Mutating a minibinder against an Actinomyces DUF192 domain-containing protein

A site made of loops poses a mixed chemical problem: a binder must cover greasy side chains while accommodating the charges and backbone polar groups between them. The site on this Actinomyces DUF192 domain-containing protein was of that kind, and the binder was a helical protein of 90 residues. All structures and outcomes here were predicted by computation, and none was measured.

Target sequence: MTVTTPIWSTTPVEALPRLAVDGRDTGLPLWTARTRRERNKGLLGTDGIDGALWITRCNWVHCLGMRHTIDVVYLTRRDKVAAVTPLRPGRIGMPNLRAAAVLEMARGEAARLGIRPGSTLSALSTPTTAPACNPDQAADDANAVDSDDRAMNTTV

Starting binder: SEAEKIVKKYKALYKKLKKAKTDEDIFKLARPMLWQVLVLVHRGEKDIGRNLAMAMQRLMNADQLAKLRKLHEKVGDEVLAEMAKEKKNN

Modelled complex:
Amino acid sequence: MTVTTPIWSTTPVEALPRLAVDGRDTGLPLWTARTRRERNKGLLGTDGIDGALWITRCNWVHCLGMRHTIDVVYLTRRDKVAAVTPLRPGRIGMPNLRAAAVLEMARGEAARLGIRPGSTLSALSTPTTAPACNPDQAADDANAVDSDDRAMNTTV
Amino acid sequence: SEAEKIVKKYKALYKKLKKAKTDEDIFKLARPMLWQVLVLVHRGEKDIGRNLAMAMQRLMNADQLAKLRKLHEKVGDEVLAEMAKEKKNN
């Protein structure tokens, strides 16, 4: 069985926001990792990702334990792309001093979507479709700000 | 401890890096410093490794950071090759 969504997410894909690049809707579902568990887990246990993962309070990733290559997009506090680089399984990234968040996506997706330094990324609301009983609430209990959380972020 | 030895080696090089004036001298020091960072991370000392990597980068301008990214790829290959030798029995 191929796993292409973060294993910690309980939000139906159709209820997720979509990634936008300079205001343009990409159509990609967008997961957000907010809690320490979500940020540390990232894409561990997956075989790919059908969408994008936005990791808050993060300036560094590694692919120890990963099963697939990802594109790593480093984002400033203003959600502007500072750098884009692929990261293969087993590799350790380099922290980016300008980054306040990281976006992860399947290898080649950043190029396909025209994501490059200077692009601005955002989340677009998905038209409401299904059960309101499954809101994404993963960030509410672990939002204590700690600058070291960004250093502990791990790609899976 | 192995981690303490690695951090000690890194800190000695860091003091020299703060005083280095040419790119040649900077990257002679940065290369073994990157090795120490990557080994620390591979051994589970991710917080320490990240903090040391950031400290090194704070001493560099944009052109030097671009060169450091290229060097990081090369050192990363070397560390992975060394780690594979250590696990040859697996």
């Amino acid at each position: 069985m191929t796993v292409t969504t973060p294993i910690w997410s309980t939000t139906p894909v159709e209820a997720l926001p979509r990634l936008a690049v300079d205001g343009r809707d990409t159509g990609l579902p967008l997961w957000t990792a907010r809690t320490r568990r979500e940020r540390n887990k990232g894409l561990l246990g997956t075989d790919g990702i059908d969408g994008a993962l936005w990791i808050t309070r993060c300036n560094w990733v590694h692919c120890l334990g990963m099963r697939h290559t990802i594109d790593v997009v480093y984002l400033t506090r203003r959600d502007k792309v500072a750098a884009v680089t692929p990261l293969r399984p087993g590799r350790i990234g380099m922290p980016n001093l300008r980054a306040a968040a990281v976006l992860e996506m399947a290898r080649g997706e950043a190029a396909r979507l025209g994501i490059r330094p200077g692009s601005t990324l955002s989340a677009l609301s998905t038209p409401t479709t299904a059960p309101a009983c499954n809101p994404d609430q993963a960030a509410d209990d672990a939002n204590a700000v700690d600058s070291d959380d960004r250093a502990m972020n791990t790609t899976v | 401890s192995e981690a303490e030895k690695i951090v000690k080696k890194y800190k000695a090089l860091y003091k020299k890096l703060k005083k280095a004036k040419t790119d040649e001298d900077i990257f002679k020091l940065a290369r073994p410093m990157l090795w120490q960072v990557l080994v620390l991370v591979h051994r589970g000392e991710k917080d320490i490794g990240r903090n040391l990597a950031m400290a090194m980068q704070r001493l560099m301008n944009a052109d030097q950071l671009a060169k450091l990214r290229k060097l990081h790829e090369k050192v990363g290959d070397e560390v992975l090759a060394e780690m594979a030798k250590e696990k040859k029995n697996n």

In the starting model, binder helix 2 lay against target Ile92 and Trp60, helix 3 ran from target Trp60 to Pro95 and Leu97, and helix 4 followed the target loop from Arg91 to Met94. Each variant was made from the best design so far, called the template.

1. With Q57D, predicted binding deteriorated sharply relative to the template. Gln57, on binder helix 3, had rested against target Met94 and Leu97 and hydrogen-bonded to the backbone of Pro95. With aspartate, the binder could not be placed reliably. A shorter, charged side chain with no hydrogen to donate probably suited neither role.

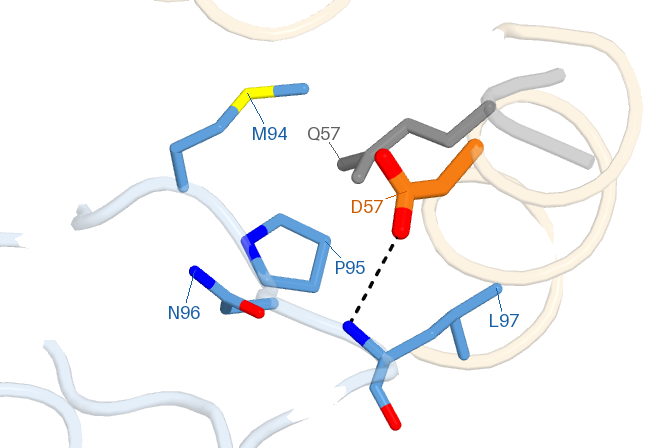
Q57D beside target Met94, Pro95 and Leu97, with the old side chain in gray, the new one in orange and target residues in blue. Only one of the repeated predictions is pictured each time, with dashes for its possible hydrogen bonds; some don't hold up in repeat predictions, and the text doesn't count them.

2. E73P was a probable severe impairment. Glu73, on binder helix 4, had formed a salt bridge with target Arg91, and the variant gave no trustworthy complex. Proline removes the charge and also tends to break helices, so either effect could have been responsible.

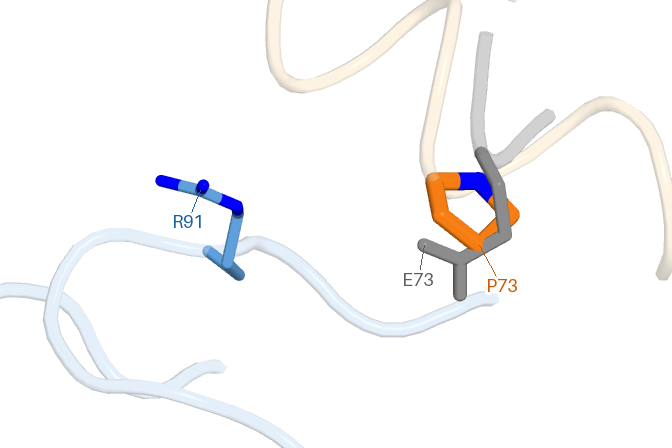
E73P beside target Arg91.

3. The R50T mutant was expected to bind far less avidly than the template. Arg50, on binder helix 3, had lain against target Trp60 and hydrogen-bonded to Asn59. No dependable binding mode emerged with threonine, which plausibly lacked the reach and, being beta-branched, sat less comfortably in a helix.

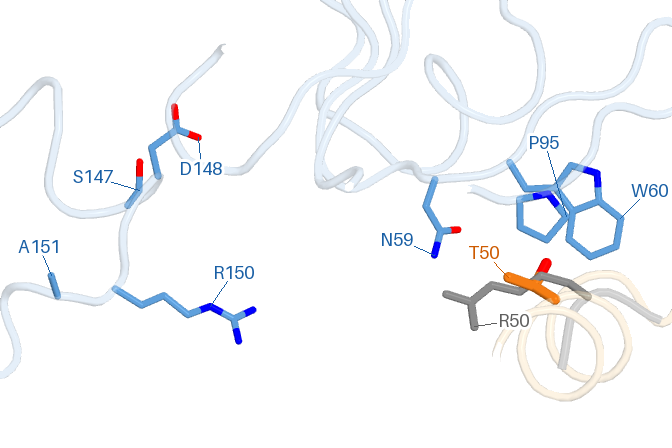
R50T with target Asn59, Trp60, Pro95 and Arg150.

4. For E73W, computed binding fell below the template's. The new indole on binder helix 4 touched target Leu87, but the salt bridge to Arg91 went, as did that between binder Asp77 and target Arg88. Added hydrophobic contact was apparently a poor trade for charge pairing along this basic stretch.

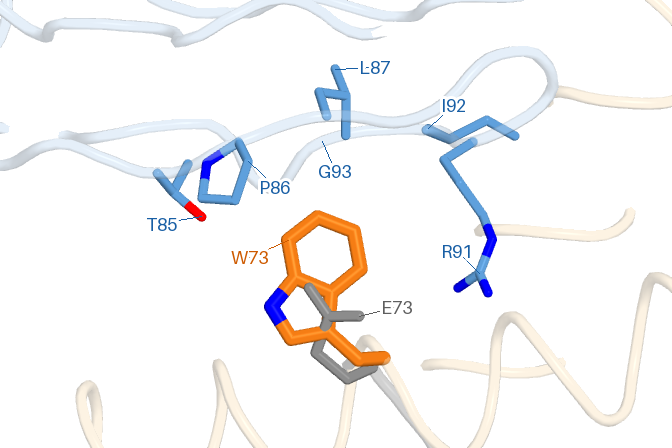
E73W with target Leu87, Arg91 and Ile92.

5. Q57M came out as a predicted impairment. Methionine on binder helix 3 nestled against target Met94, Pro95 and Leu97, but could not make glutamine's hydrogen bond to the Pro95 backbone. Binder His72 gained a hydrogen bond to the backbone of target Gly93, while binder Lys46 and Arg58 let go of target Trp60 and Leu97, respectively. Packing alone did not seem to replace the amide.

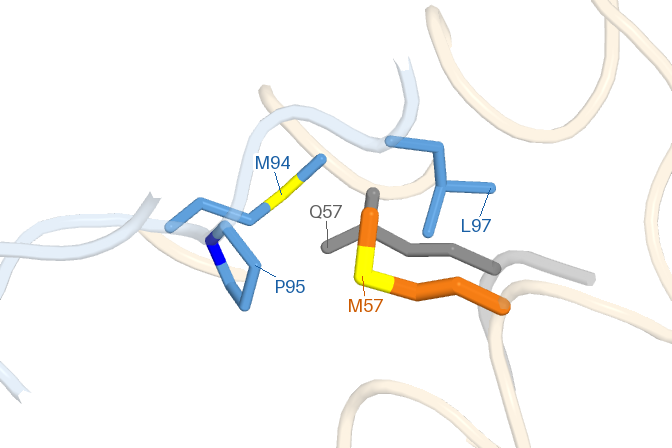
Q57M with target Met94, Pro95 and Leu97.

6. The K46L mutant was predicted to bind much as the template did. Lys46, on binder helix 3, had contacted target Trp60 and His62, whereas leucine kept only Trp60. This suggested that neither the charge nor the histidine contact was essential. The template kept its lysine.

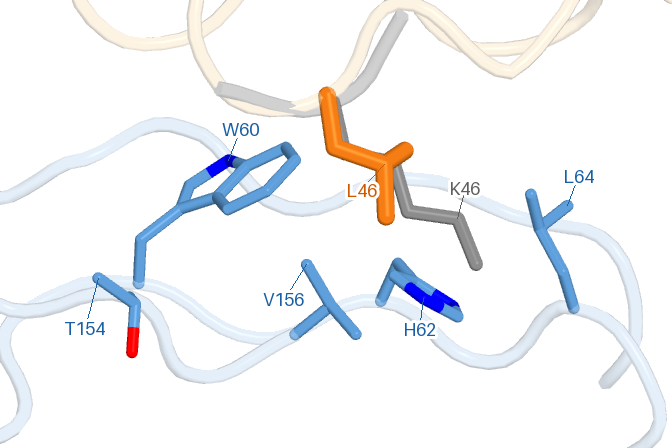
K46L with target Trp60, His62 and Leu64.

7. With A53L, modelled binding improved over the template. Ala53, on binder helix 3, had already touched target Pro95, and leucine kept that partner, although binder Arg69 lost contact with target Met94. The larger aliphatic side chain probably covered the nonpolar proline ring more fully. A53L was carried forward as the new template.

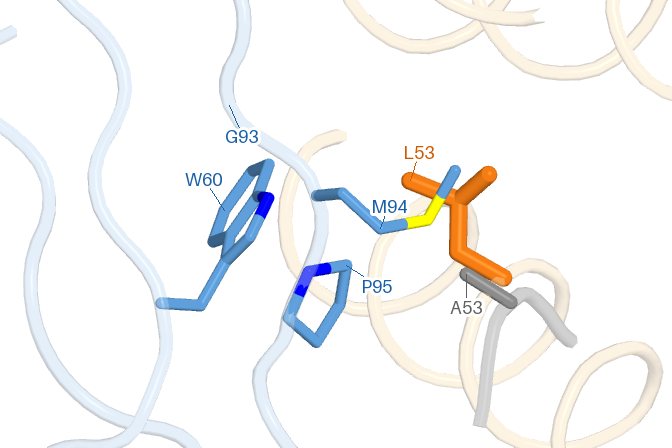
A53L with target Trp60, Met94 and Pro95.

8. D77N was a probable major setback. Asp77, on binder helix 4, had formed salt bridges with target Arg88 and Arg91. Asparagine found no lasting partner, and the binder docked differently. Since the two side chains are nearly the same size, the negative charge was most likely what had helped orient the binder.

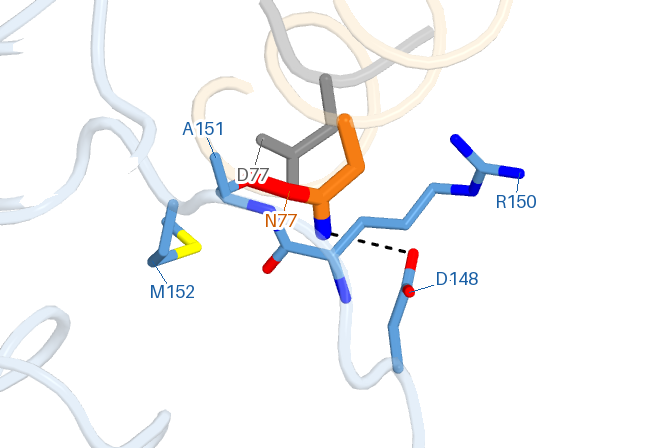
D77N, with the old binder laid onto the new pose, and target Asp148, Arg150, Ala151 and Met152.

9. The H42F mutant was expected to bind less avidly than the template. On binder helix 2, phenylalanine kept histidine's contact with target Ile92 and also reached Leu64. Binder Arg69 regained target Met94, while binder Leu80 parted from target Arg91. These mixed changes did not clearly explain the decline.

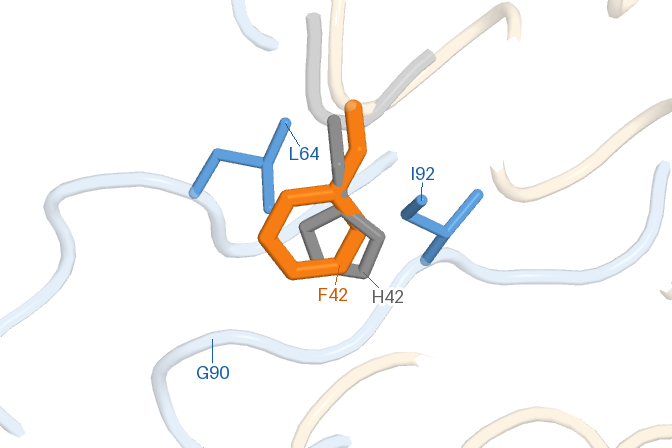
H42F with target Leu64, Gly90 and Ile92.

10. For Q57R, predicted binding dropped far below the template's. Arginine on binder helix 3 kept the hydrogen bond to the target Pro95 backbone and lay against Met94 and Pro95, but lost Leu97. The binder shifted, bringing its His42 onto target Leu64 and its Leu53 onto target Met94. The hydrogen bond was evidently insufficient when supplied by a longer, charged side chain.

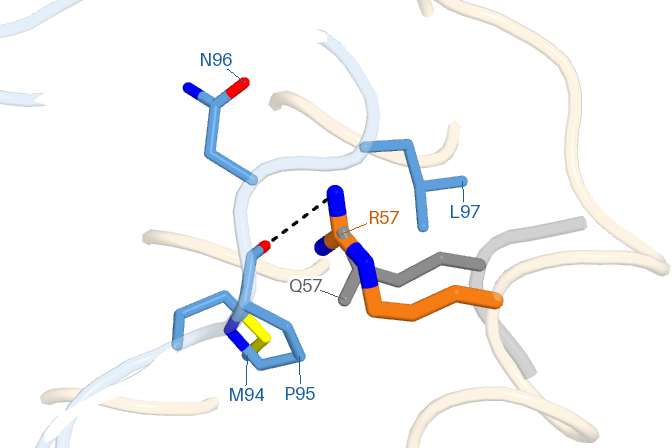
Q57R with target Met94, Pro95, Asn96 and Leu97.

11. R50A emerged as a large predicted impairment. In this template, Arg50 on binder helix 3 leaned on target Trp60 without its earlier hydrogen bond. Alanine still touched Trp60 and added target Met152. Binder Leu53 picked up target Met94, but binder Gln57 lost target Leu97. As with threonine, a short side chain probably could not cover the indole as arginine had.

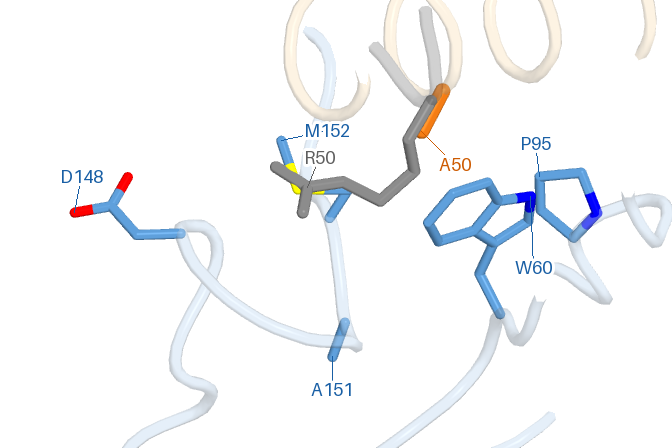
R50A with target Trp60, Pro95 and Met152.

12. The L80E mutant was computed to bind about as well as the template. Leu80, on binder helix 4, had rested against target Arg91, while glutamate formed a salt bridge with target Arg88 instead. One interaction seemed to pay for the other, and the mutation was not kept.

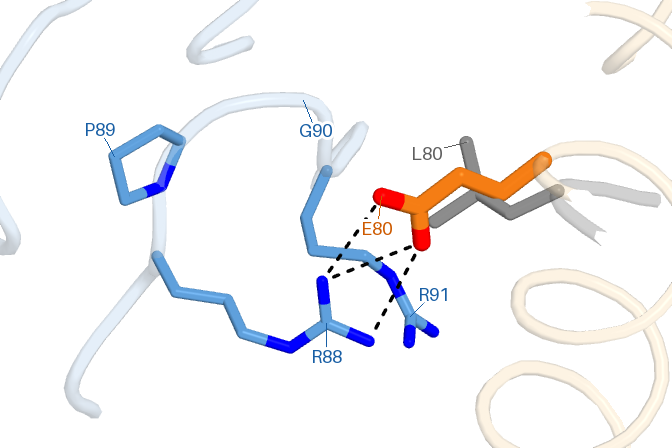
L80E with target Arg88 and Arg91.

13. With L34I, predicted binding persisted essentially unchanged. Leu34, on binder helix 2, had only grazed target Met94. Isoleucine made no consistent contact, and binder Arg69 returned to that methionine. The position was presumably too peripheral for so mild a swap to matter, and the template stood.

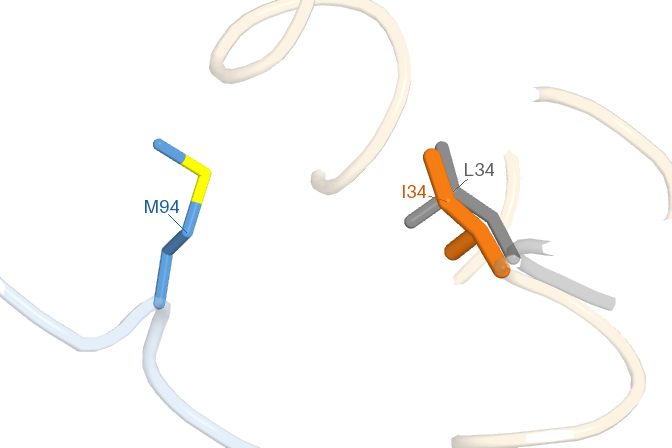
L34I with target Met94.

14. Q57L was a probable severe impairment. Leucine on binder helix 3 contacted target Met94, Pro95 and Leu97 but gave up the backbone hydrogen bond. Binder Arg69 gained target Met94, and binder Lys46 lost target Trp60. Together with the earlier substitutions here, this suggested that the position needed both a hydrogen-bond donor and glutamine's neutral, moderately sized frame.

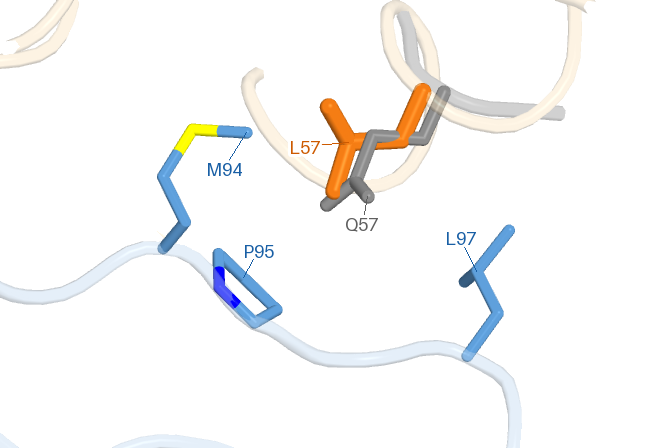
Q57L with target Met94, Pro95 and Leu97.

15. The G76Q mutant was expected to bind more avidly than the template. Gly76, on binder helix 4, had scarcely reached target Arg91. Glutamine lay against target Arg91 and Ile92 and hydrogen-bonded to the Ile92 backbone. Binder Arg69 recovered target Met94, although binder Asp77 lost its bridge to target Arg88. The new side chain probably filled a gap while satisfying a backbone polar group, and replacing glycine may also have steadied the helix. G76Q joined A53L in the template.

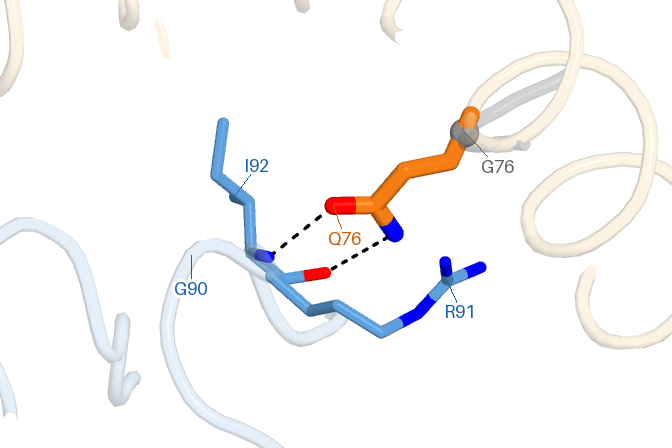
G76Q with target Gly90, Arg91 and Ile92.

16. For V41H, modelled binding deteriorated greatly relative to the template. Val41, on binder helix 2, had spanned target Trp60 and Ile92, but histidine kept only Ile92. That isoleucine also lost its contact with binder Leu38 and its backbone hydrogen bond with binder His72. A larger, polar ring apparently disrupted a snug hydrophobic junction.

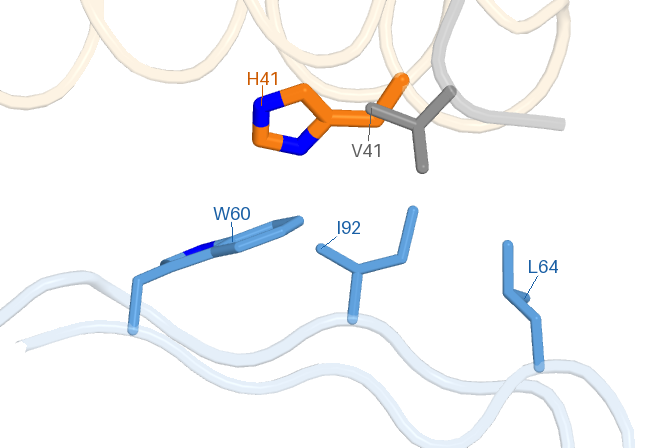
V41H with target Trp60, Leu64 and Ile92.

17. N51Q was a probable wash. Asn51, on binder helix 3, had touched target Met152, whereas the longer glutamine settled on no target residue. That contact seemed to contribute little, and asparagine stayed.

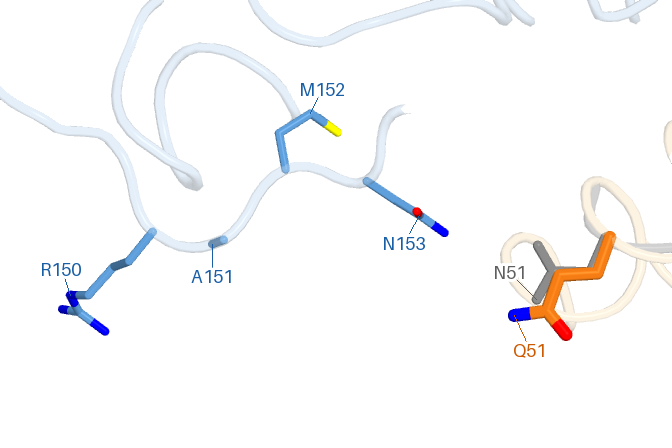
N51Q with target Arg150, Ala151 and Met152.

The best design overall was A53L+G76Q, which had a confidently modelled interface and was predicted to bind far better than the starting binder.

Final binder: SEAEKIVKKYKALYKKLKKAKTDEDIFKLARPMLWQVLVLVHRGEKDIGRNLLMAMQRLMNADQLAKLRKLHEKVQDEVLAEMAKEKKNN

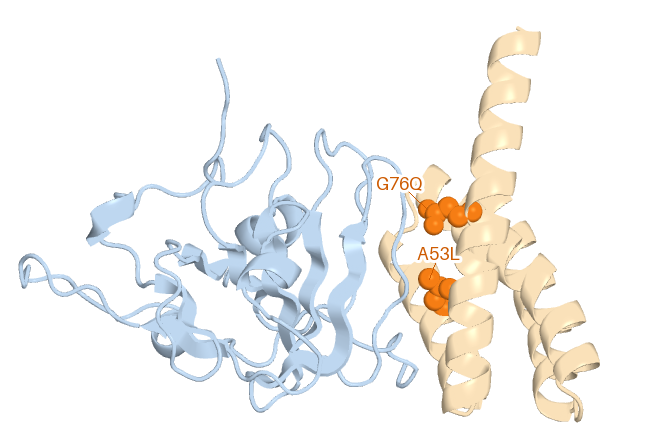
The whole final complex, with the target in pale blue, the binder in pale orange and the side chains of A53L+G76Q as orange spheres.

For this target, the predictions favored a binder that covered Trp60 and followed the loop from Arg91 to Leu97, pairing with its backbone as well as its side chains. On the binder, that meant a compact hydrophobe, Val41, between target Trp60 and Ile92, a long Arg50 against target Trp60, and leucine rather than alanine at 53 over target Pro95. Glutamines at binder positions 57 and 76 combined packing with hydrogen bonds to the target backbone, and the acidic binder residues Glu73 and Asp77 paired with target Arg91. Binder Leu38, Leu68 and His72 also lined the loop but were never mutated, while positions 34, 46, 51 and 80 tolerated the one substitution each received.

The predictions disfavored removing the binder's charge at 73 or 77, shortening Arg50, putting a polar ring at 41 or phenylalanine at 42, and exchanging Gln57 for a charged or purely greasy side chain. Added bulk was favored where the binder had only alanine or glycine facing the loop, and disfavored where it displaced a polar side chain already engaged with the target.